The target is a bacterial DUF1801 domain-containing protein.

Target sequence: MSDIKEKFSSVDDYIRSFPEDVQEILEQLRQIIKATVPEAEEVISYNMPTYKLNGQLVYFAGWKKHIALYAAGSAAKLYADELVPYLQDKGTLQFPLNQPMPFDLIRRIVLYRAQENLDTQSSKTV

Starting antibody Fv, with heavy (HC) and light (LC) chains each numbered sequentially: VH: QVQLQQSGAELVRPGTSVKISCKASGYTFRYLILGWVKQRPGHGLEWIGDIAPGIDEINYNEKFKGKATLTADTSSSTAYMQLSSLTSEDSAVYFCATKQDDNSYWGQGTTLTVSS VL: DIQMTQSSSSFSVSLGDRTTITCKASEDISDNLAWFQQKPGNAPRLLISGASTLQTGVPSRFSGSGSGKDYTLSITSLQTEDVATYYCQQKYSRTPTFGGGTKLEIK

Folding the sequences together gives this model.
Amino acid sequence: MSDIKEKFSSVDDYIRSFPEDVQEILEQLRQIIKATVPEAEEVISYNMPTYKLNGQLVYFAGWKKHIALYAAGSAAKLYADELVPYLQDKGTLQFPLNQPMPFDLIRRIVLYRAQENLDTQSSKTV
Amino acid sequence: QVQLQQSGAELVRPGTSVKISCKASGYTFRYLILGWVKQRPGHGLEWIGDIAPGIDEINYNEKFKGKATLTADTSSSTAYMQLSSLTSEDSAVYFCATKQDDNSYWGQGTTLTVSS
Amino acid sequence: DIQMTQSSSSFSVSLGDRTTITCKASEDISDNLAWFQQKPGNAPRLLISGASTLQTGVPSRFSGSGSGKDYTLSITSLQTEDVATYYCQQKYSRTPTFGGGTKLEIK
Repeated sequence: MSDIKEKFSSVDDYIRSFPEDVQEILEQLRQIIKATVPEAEEVISYNMPTYKLNGQLVYFAGWKKHIALYAAGSAAKLYADELVPYLQDKGTLQFPLNQPMPFDLIRRIVLYRAQENLDTQSSKTV
Repeated sequence: QVQLQQSGAELVRPGTSVKISCKASGYTFRYLILGWVKQRPGHGLEWIGDIAPGIDEINYNEKFKGKATLTADTSSSTAYMQLSSLTSEDSAVYFCATKQDDNSYWGQGTTLTVSS
Repeated sequence: DIQMTQSSSSFSVSLGDRTTITCKASEDISDNLAWFQQKPGNAPRLLISGASTLQTGVPSRFSGSGSGKDYTLSITSLQTEDVATYYCQQKYSRTPTFGGGTKLEIK
């Protein structure tokens, strides 16, 4: 079972598996990540849209009533006062589908994660 | 490691505008967030605002809205701050700064003197 | 905006002594506090982040403590190169603010 086939072959296929109004939100999230970090590799990993830049950058999933954003890392501490409504116990961010999506905040989180991954690589090359 | 080089000192008349530059090197410019800080002699430090060129976001201190305009040019890896309608209250040293690896890196400062 | 108050504008301290500089926030900032050192003619230098995390290259005689609204920078065994102005800064909110600064002088 270690070679279990991913349920989705692409992020397009993943997004298409959701209701049309959710697809629109997921596509906006996808485009924000791609615009913020054009160098990131986009793949499906563990049946989720996953982004890599010198390691794990971020990944997201659609759930019944919310969108989850993972690998926020220390970005969650940096924007703590803005993140209180969305932060879960393990540092996962959950954004209710019945409320406006805070895309500006998500954009800043993704940018910070890119900086962290690049900073770690730069420090180690010296 | 990021380095920030600012433009030179300015001596200007009241009512004019000035544009201060901050050239970044040693880091990918699109991933920087560049902040601007004002320091008057004998006064502390005031945060003016910051710009994130890679996501086209600018955040201003309300006190400086209408006074300061932040821009960036990705092709030259340079951020700019324009100060308008200058008065003697704008005479200060202005710094650009950024954060990298939980540390801060500052330009050398630009002295602005507004003299009638 | 969160106001940051440094109650003393200046201190005169003897070489080798321990000194403390205080900073009070107008509301709980959850350890989102930095300490900067600035010498005349230079840009500020980050000493401490997260209230207590010493930055690389900063001498171990510097330390930070505190929580909630009340924070302290301590310098043990004061050296001549420690003559500077010290600023606290909060980054808890999207509008960072600085304390008024504390100038440290040698007696």

All structures and binding outcomes here come from prediction, not measurement.

## Candidate 1

HC I55→V shortens a CDR-H2 side chain that rests against target T36, R107, R108 and L111. According to the prediction, the mutation makes the binder much worse at holding the target. No reliable pose emerges, but valine may be too short to fill this site.

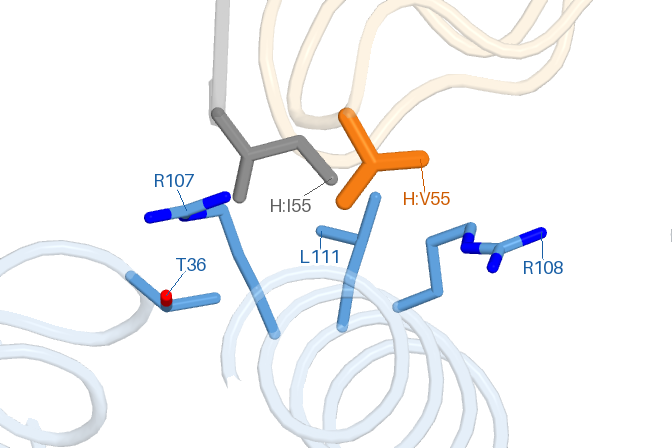
HC I55→V near target T36, R107, R108 and L111, with the old side chain gray, the new one orange and target residues blue. Only one of the repeated predictions is pictured each time, with dashes for its possible hydrogen bonds; the text counts only contacts that most of the models share.

## Candidate 2

HC L32→Q and LC K91→Y replace residues that graze target Q115 and L78, respectively. If both are introduced, the computed verdict for binding is severe impairment. The binder's placement becomes uncertain, and such faint original contacts do not explain the loss.

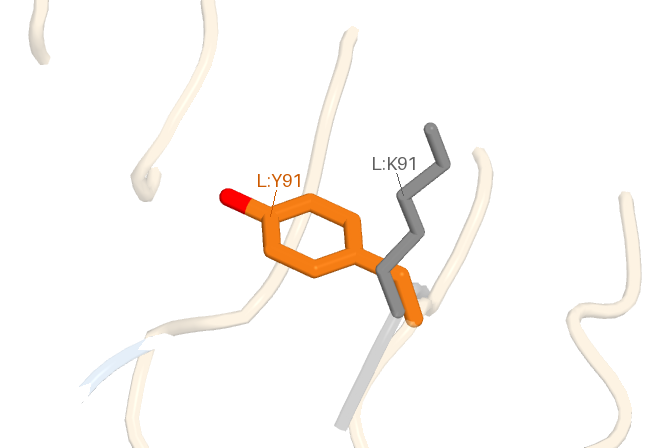
LC K91→Y laid onto the parent's pose, with no target residue near enough to draw.

## Candidate 3

HC I55→T puts a hydroxyl where isoleucine meets target T36, R107, R108 and L111. Once it is made, the modelled interaction is badly undermined. There is no dependable pose, but threonine is as short as valine, again suggesting a need for nonpolar reach.

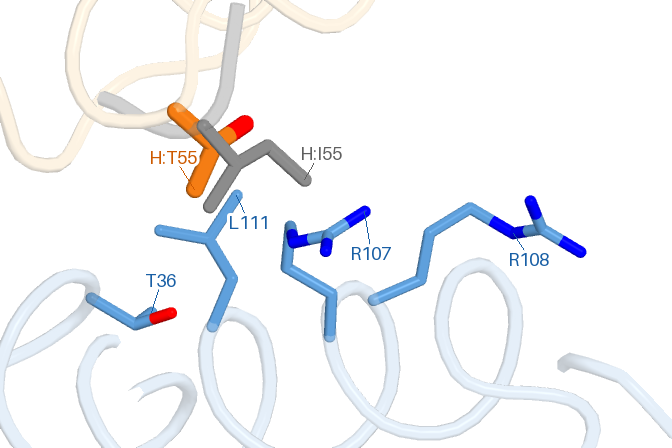
HC I55→T on the parent's pose, beside target T36, R107, R108 and L111.

## Candidate 4

HC I33→F enlarges a residue touching target L111, and LC R94→H replaces the salt-bridge partner of target E82. This variant shows a large loss in predicted affinity. Its pose is unresolved, so crowding by the ring and loss of the charge pair both remain possible causes.

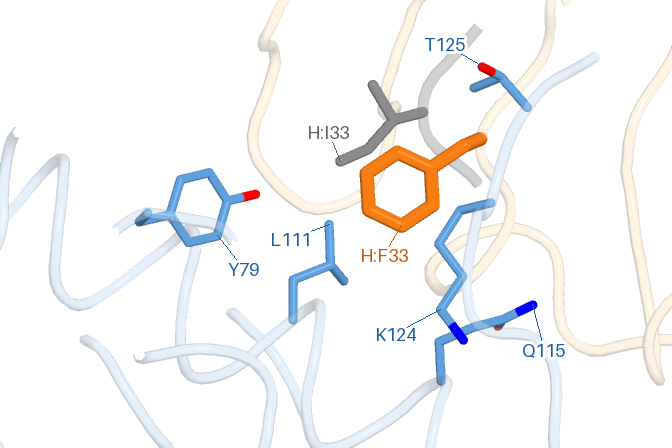
HC I33→F with target residues including Y79, L111 and Q115.

## Candidate 5

LC S93→D changes a CDR-L3 residue with no stable contact, while LC R94→P removes the arginine paired with target E82. The prediction makes this binder far worse at holding the target. No trustworthy pose results. Aspartate might repel target D81 and E82, or proline might distort the loop.

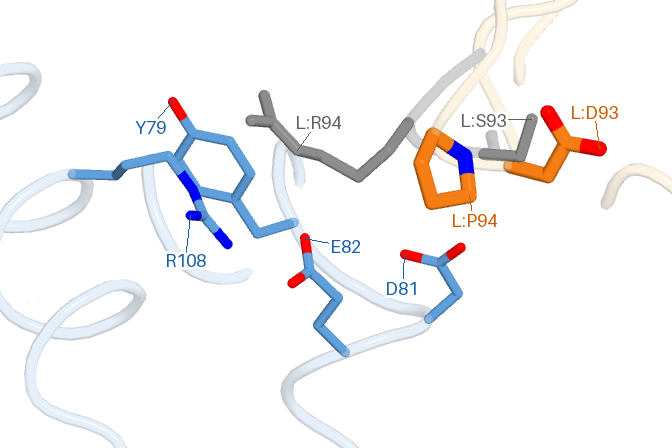
LC S93→D and R94→P on the parent's pose, near target Y79, D81, E82 and R108.

## Candidate 6

HC R30→I replaces an arginine that touches target P38 and hydrogen-bonds to the A35 backbone; LC R94→N replaces the partner of target E82. With both introduced, the expected result is greatly impaired binding. The complex cannot be placed confidently, and the loss of either arginine could be responsible.

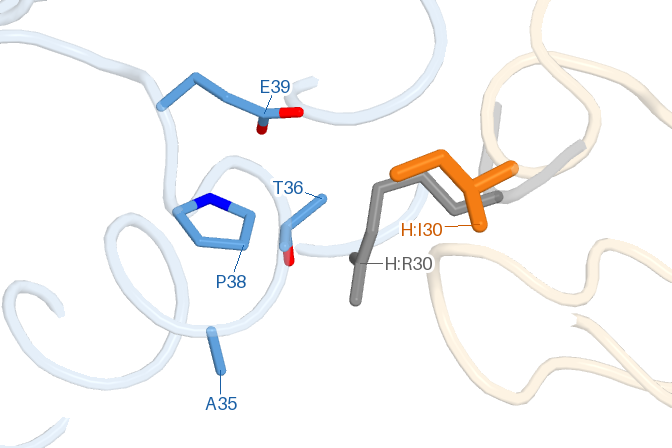
HC R30→I on the parent's pose, beside target A35, T36, P38 and E39.

## Candidate 7

HC I33→N and LC R94→Q put amides in place of residues contacting target L111 and E82, respectively. Once they are made, the predicted interaction is sharply weakened. The geometry is again uncertain, though lost nonpolar packing or lost charge pairing is a plausible cause.

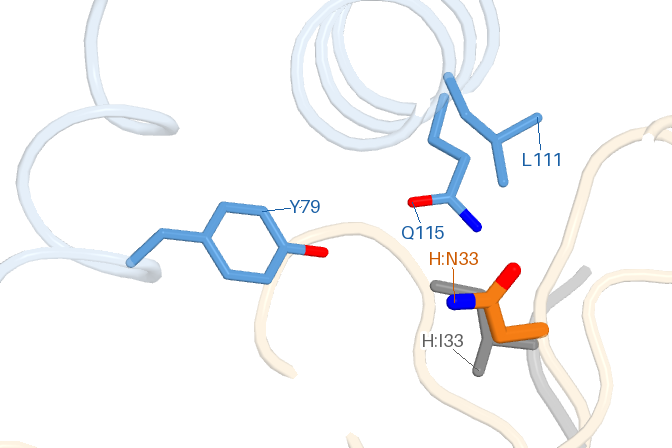
HC I33→N on the parent's pose, near target Y79, L111 and Q115.

## Candidate 8

HC Q100→S shrinks a CDR-H3 residue that only brushes target D119. The variant shows a large gain in predicted affinity and becomes the parent.

The pose shifts, with the serine hydrogen-bonding to target Y112 and the HC I33 backbone replacing that of HC Y31 as a partner for target Q115. HC D101 gives up a backbone hydrogen bond to target D119 but also escapes its like charge. The smaller side chain probably lets the loop settle against Y112.

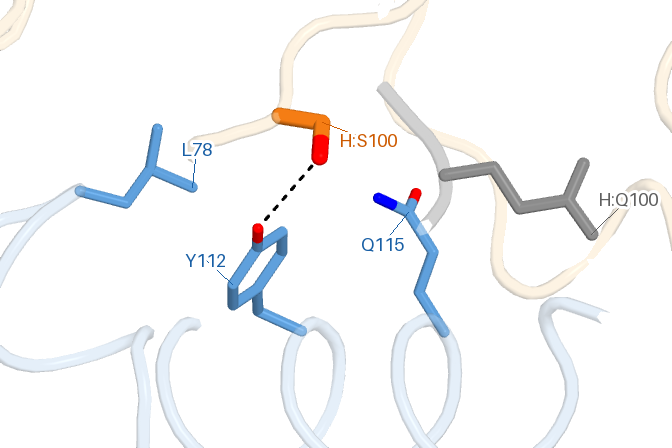
HC Q100→S near target L78, Y112 and Q115, with the old binder laid onto the new pose.

## Candidate 9

HC T28→I alters a residue grazing target L118. HC Y31→L removes a tyrosine that lies against target V37, E39, L111, A114, Q115 and L118 and hydrogen-bonds to E39. According to the prediction, the pair makes the binder much worse at holding the target.

Isoleucine still only grazes target L118, while leucine keeps just A114 and L118. Losing the broad ring and its hydroxyl is the likelier cause, although neither mutation is tested alone.

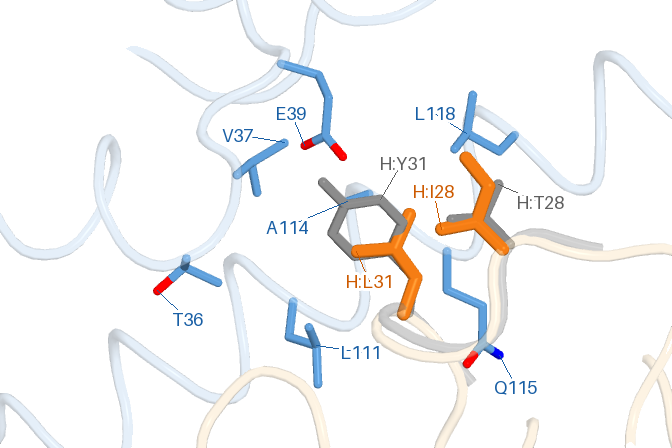
HC Y31→L and T28→I with target residues including V37, E39, A114 and L118.

## Candidate 10

HC T28→A trims the residue skimming target L118, and HC I55→L reshapes the one against target T36, R107, R108 and L111. If both are introduced, the computed verdict is essentially no change, and the parent stays. Alanine makes no lasting contact, while leucine keeps all but target T36. Unlike valine or threonine, it seems long enough for the site.

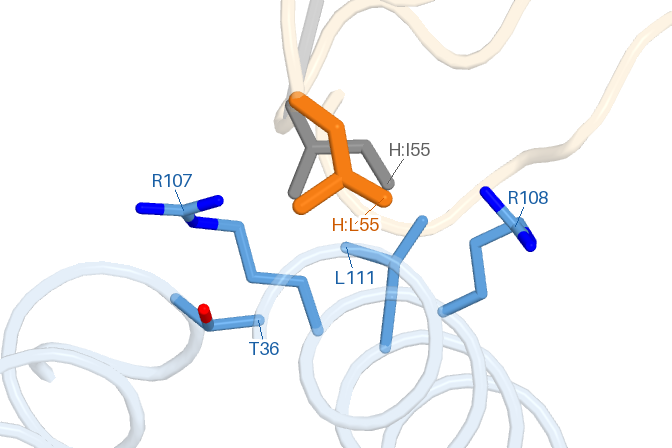
HC I55→L beside target T36, R107, R108 and L111.

## Candidate 11

HC Y31→F deletes the hydroxyl bonded to target E39, and HC I55→A cuts back the side chain spanning target T36, R107, R108 and L111. Once both are made, the modelled interaction is severely undermined. Phenylalanine retains much of the packing but loses target E39, and alanine reaches only R107. Either deficit could account for the result.

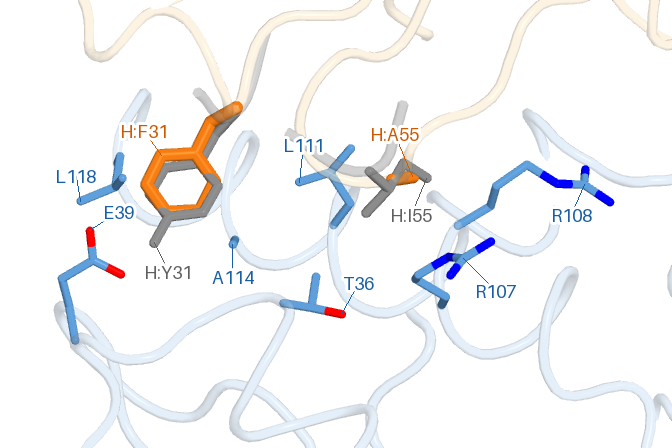
HC Y31→F and I55→A with target residues including E39, R107, L111 and A114.

## Candidate 12

LC Y92→N replaces a ring lying on target A80 and D81. This variant shows a loss in predicted affinity. The backbone hydrogen bond to target D81 survives and asparagine adds its own, but the packing disappears. The extra polar contact apparently cannot substitute for the ring's surface.

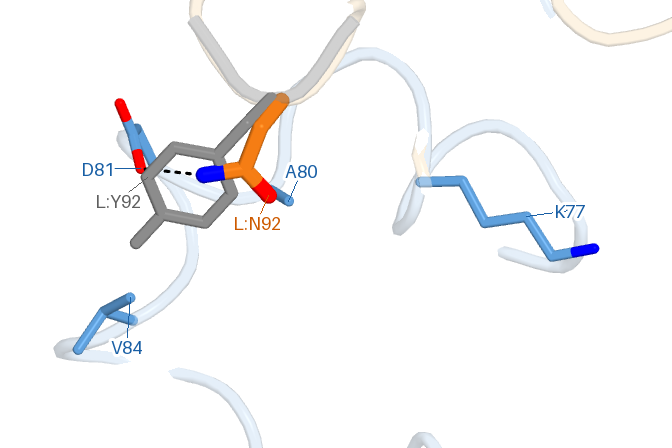
LC Y92→N near target K77, A80, D81 and V84.

## Candidate 13

HC T28→N changes the residue brushing target L118. HC D101→T neutralizes one that touches target S74 and K77 and bonds to Y112 through its backbone. The prediction makes this binder better at holding the target, and both mutations are carried forward.

Asparagine hydrogen-bonds to target E39. Threonine stays on target K77 and bonds to Y112 through its side chain, while HC S100 loses its own bond there. Either new hydrogen bond may help, but their contributions cannot be separated.

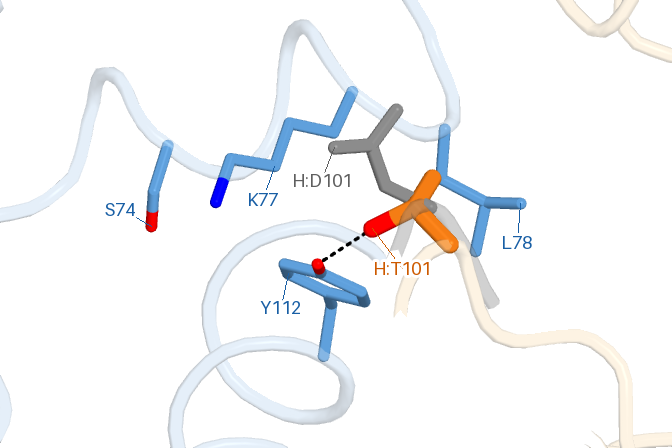
HC D101→T beside target S74, K77, L78 and Y112.

## Candidate 14

HC T101→K replaces the residue engaging target K77 and Y112, and HC N103→Y one resting on target D119. With both introduced, the expected verdict is severe impairment. Lysine moves to target Q115 and forms a salt bridge with D119, while tyrosine finds no steady partner. The new charge pair seemingly fails to repay the lost contacts, which include the bond from HC N28 to target E39.

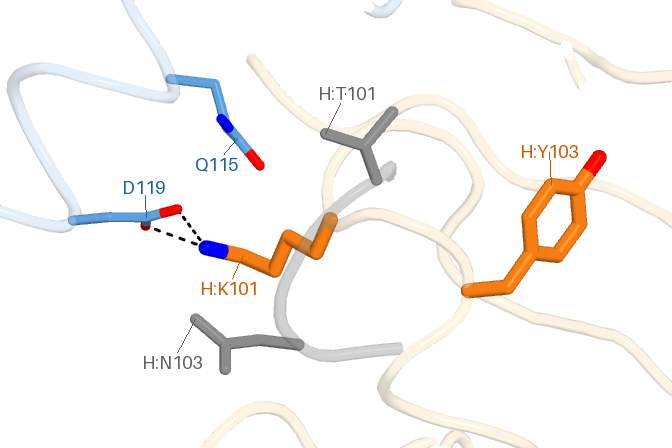
HC T101→K and N103→Y near target Q115 and D119, with the old binder laid onto the new pose.

## Candidate 15

HC Y27→D removes a ring contacting target Q115, L118 and D119. HC E57→D shortens an acid that pairs with target R108 but lies near D104. Once both are made, the predicted interaction is strengthened, and this candidate becomes the parent.

HC D27 has no stable contact, but HC N28, L32 and I33 gain packing against target L118, Q115 and Y112, respectively, as HC N28 releases target E39. HC D57 keeps the salt bridge without the nearby like charge. Reduced repulsion, a resettled CDR-H1 or both may explain the gain.

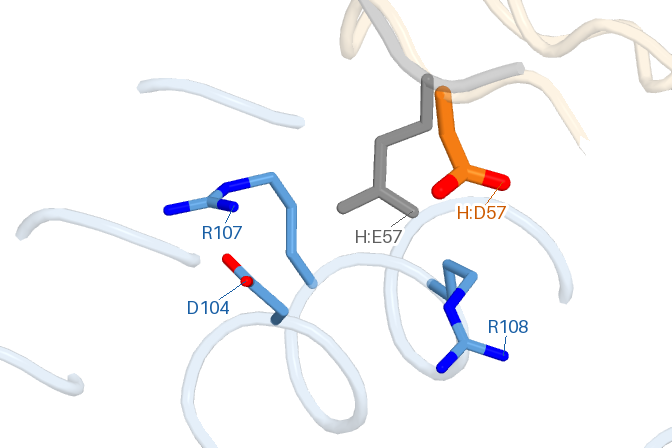
HC E57→D with target D104, R107 and R108.

## Candidate 16

HC R30→G strips the side chain from a contact with target P38, and LC R94→S replaces an arginine now lying against target R108. The variant shows a large loss in computed affinity. Glycine and serine merely graze target L111 and E82, respectively, and HC Y31 loses its packing with target E39. Lost surface or a looser CDR-H1 may outweigh any relief from separating like charges.

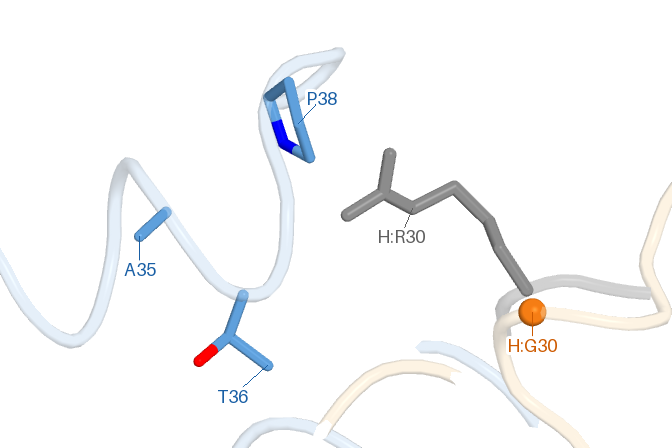
HC R30→G near target A35, T36 and P38.

## Candidate 17

HC A52→T enlarges a CDR-H2 residue that scarcely reaches target L111. According to the prediction, it makes the binder worse at holding the target. Threonine and HC Y31 now press on target L111, but HC R30, L32 and I33 lose their packing with target P38, Q115 and Y112, respectively. The added bulk probably displaces neighbouring CDR-H1.

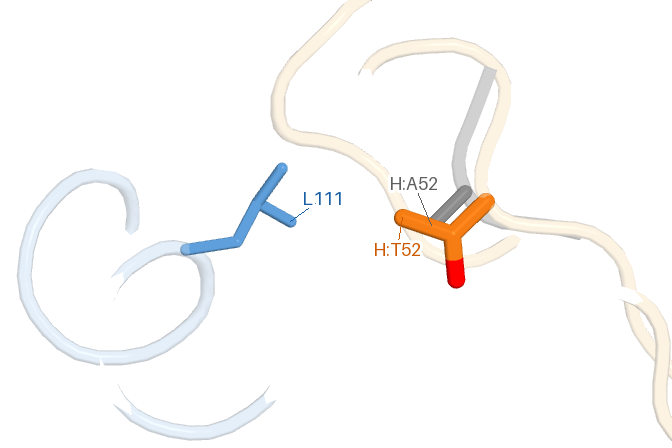
HC A52→T beside target L111.

## Final design

Candidate 15 is the best overall, with predicted binding far better than the start and a confidently modelled interface. It carries HC Y27→D, T28→N, E57→D, Q100→S and D101→T.

Final sequence: VH: QVQLQQSGAELVRPGTSVKISCKASGDNFRYLILGWVKQRPGHGLEWIGDIAPGIDDINYNEKFKGKATLTADTSSSTAYMQLSSLTSEDSAVYFCATKSTDNSYWGQGTTLTVSS VL: DIQMTQSSSSFSVSLGDRTTITCKASEDISDNLAWFQQKPGNAPRLLISGASTLQTGVPSRFSGSGSGKDYTLSITSLQTEDVATYYCQQKYSRTPTFGGGTKLEIK

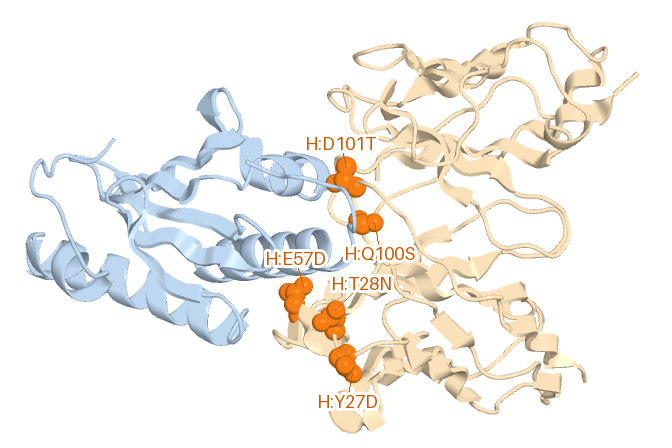
The final complex, with the target pale blue, the binder pale orange and side chains that differ from the start as orange spheres.

## What the predictions favor

The heavy chain carries most of the modelled interface, along the target's helical stretch from R107 to D119. The predictions favor a long aliphatic side chain at HC 55, isoleucine or apparently leucine, against target R107, R108 and L111. They favor a small serine at HC 100 beside target Y112, alanine over threonine at HC 52, and tyrosine at LC 92 over target A80 and D81.

Paired mutations give less direct support for tyrosine at HC 31, whose ring covers nonpolar surface while its hydroxyl reaches target E39. They also point to isoleucine at HC 33, threonine at HC 101 for target Y112, and aspartate at HC 57 for target R108. The ring at HC 27 appears dispensable.

The predictions argue against shortening HC 55 or enlarging HC 101 and 103 together. The arginines at HC 30 and LC 94 are best retained, since every candidate replacing them fares much worse, though always alongside another mutation. In these models, a new hydrogen bond or salt bridge does not reliably compensate for the packing it displaces.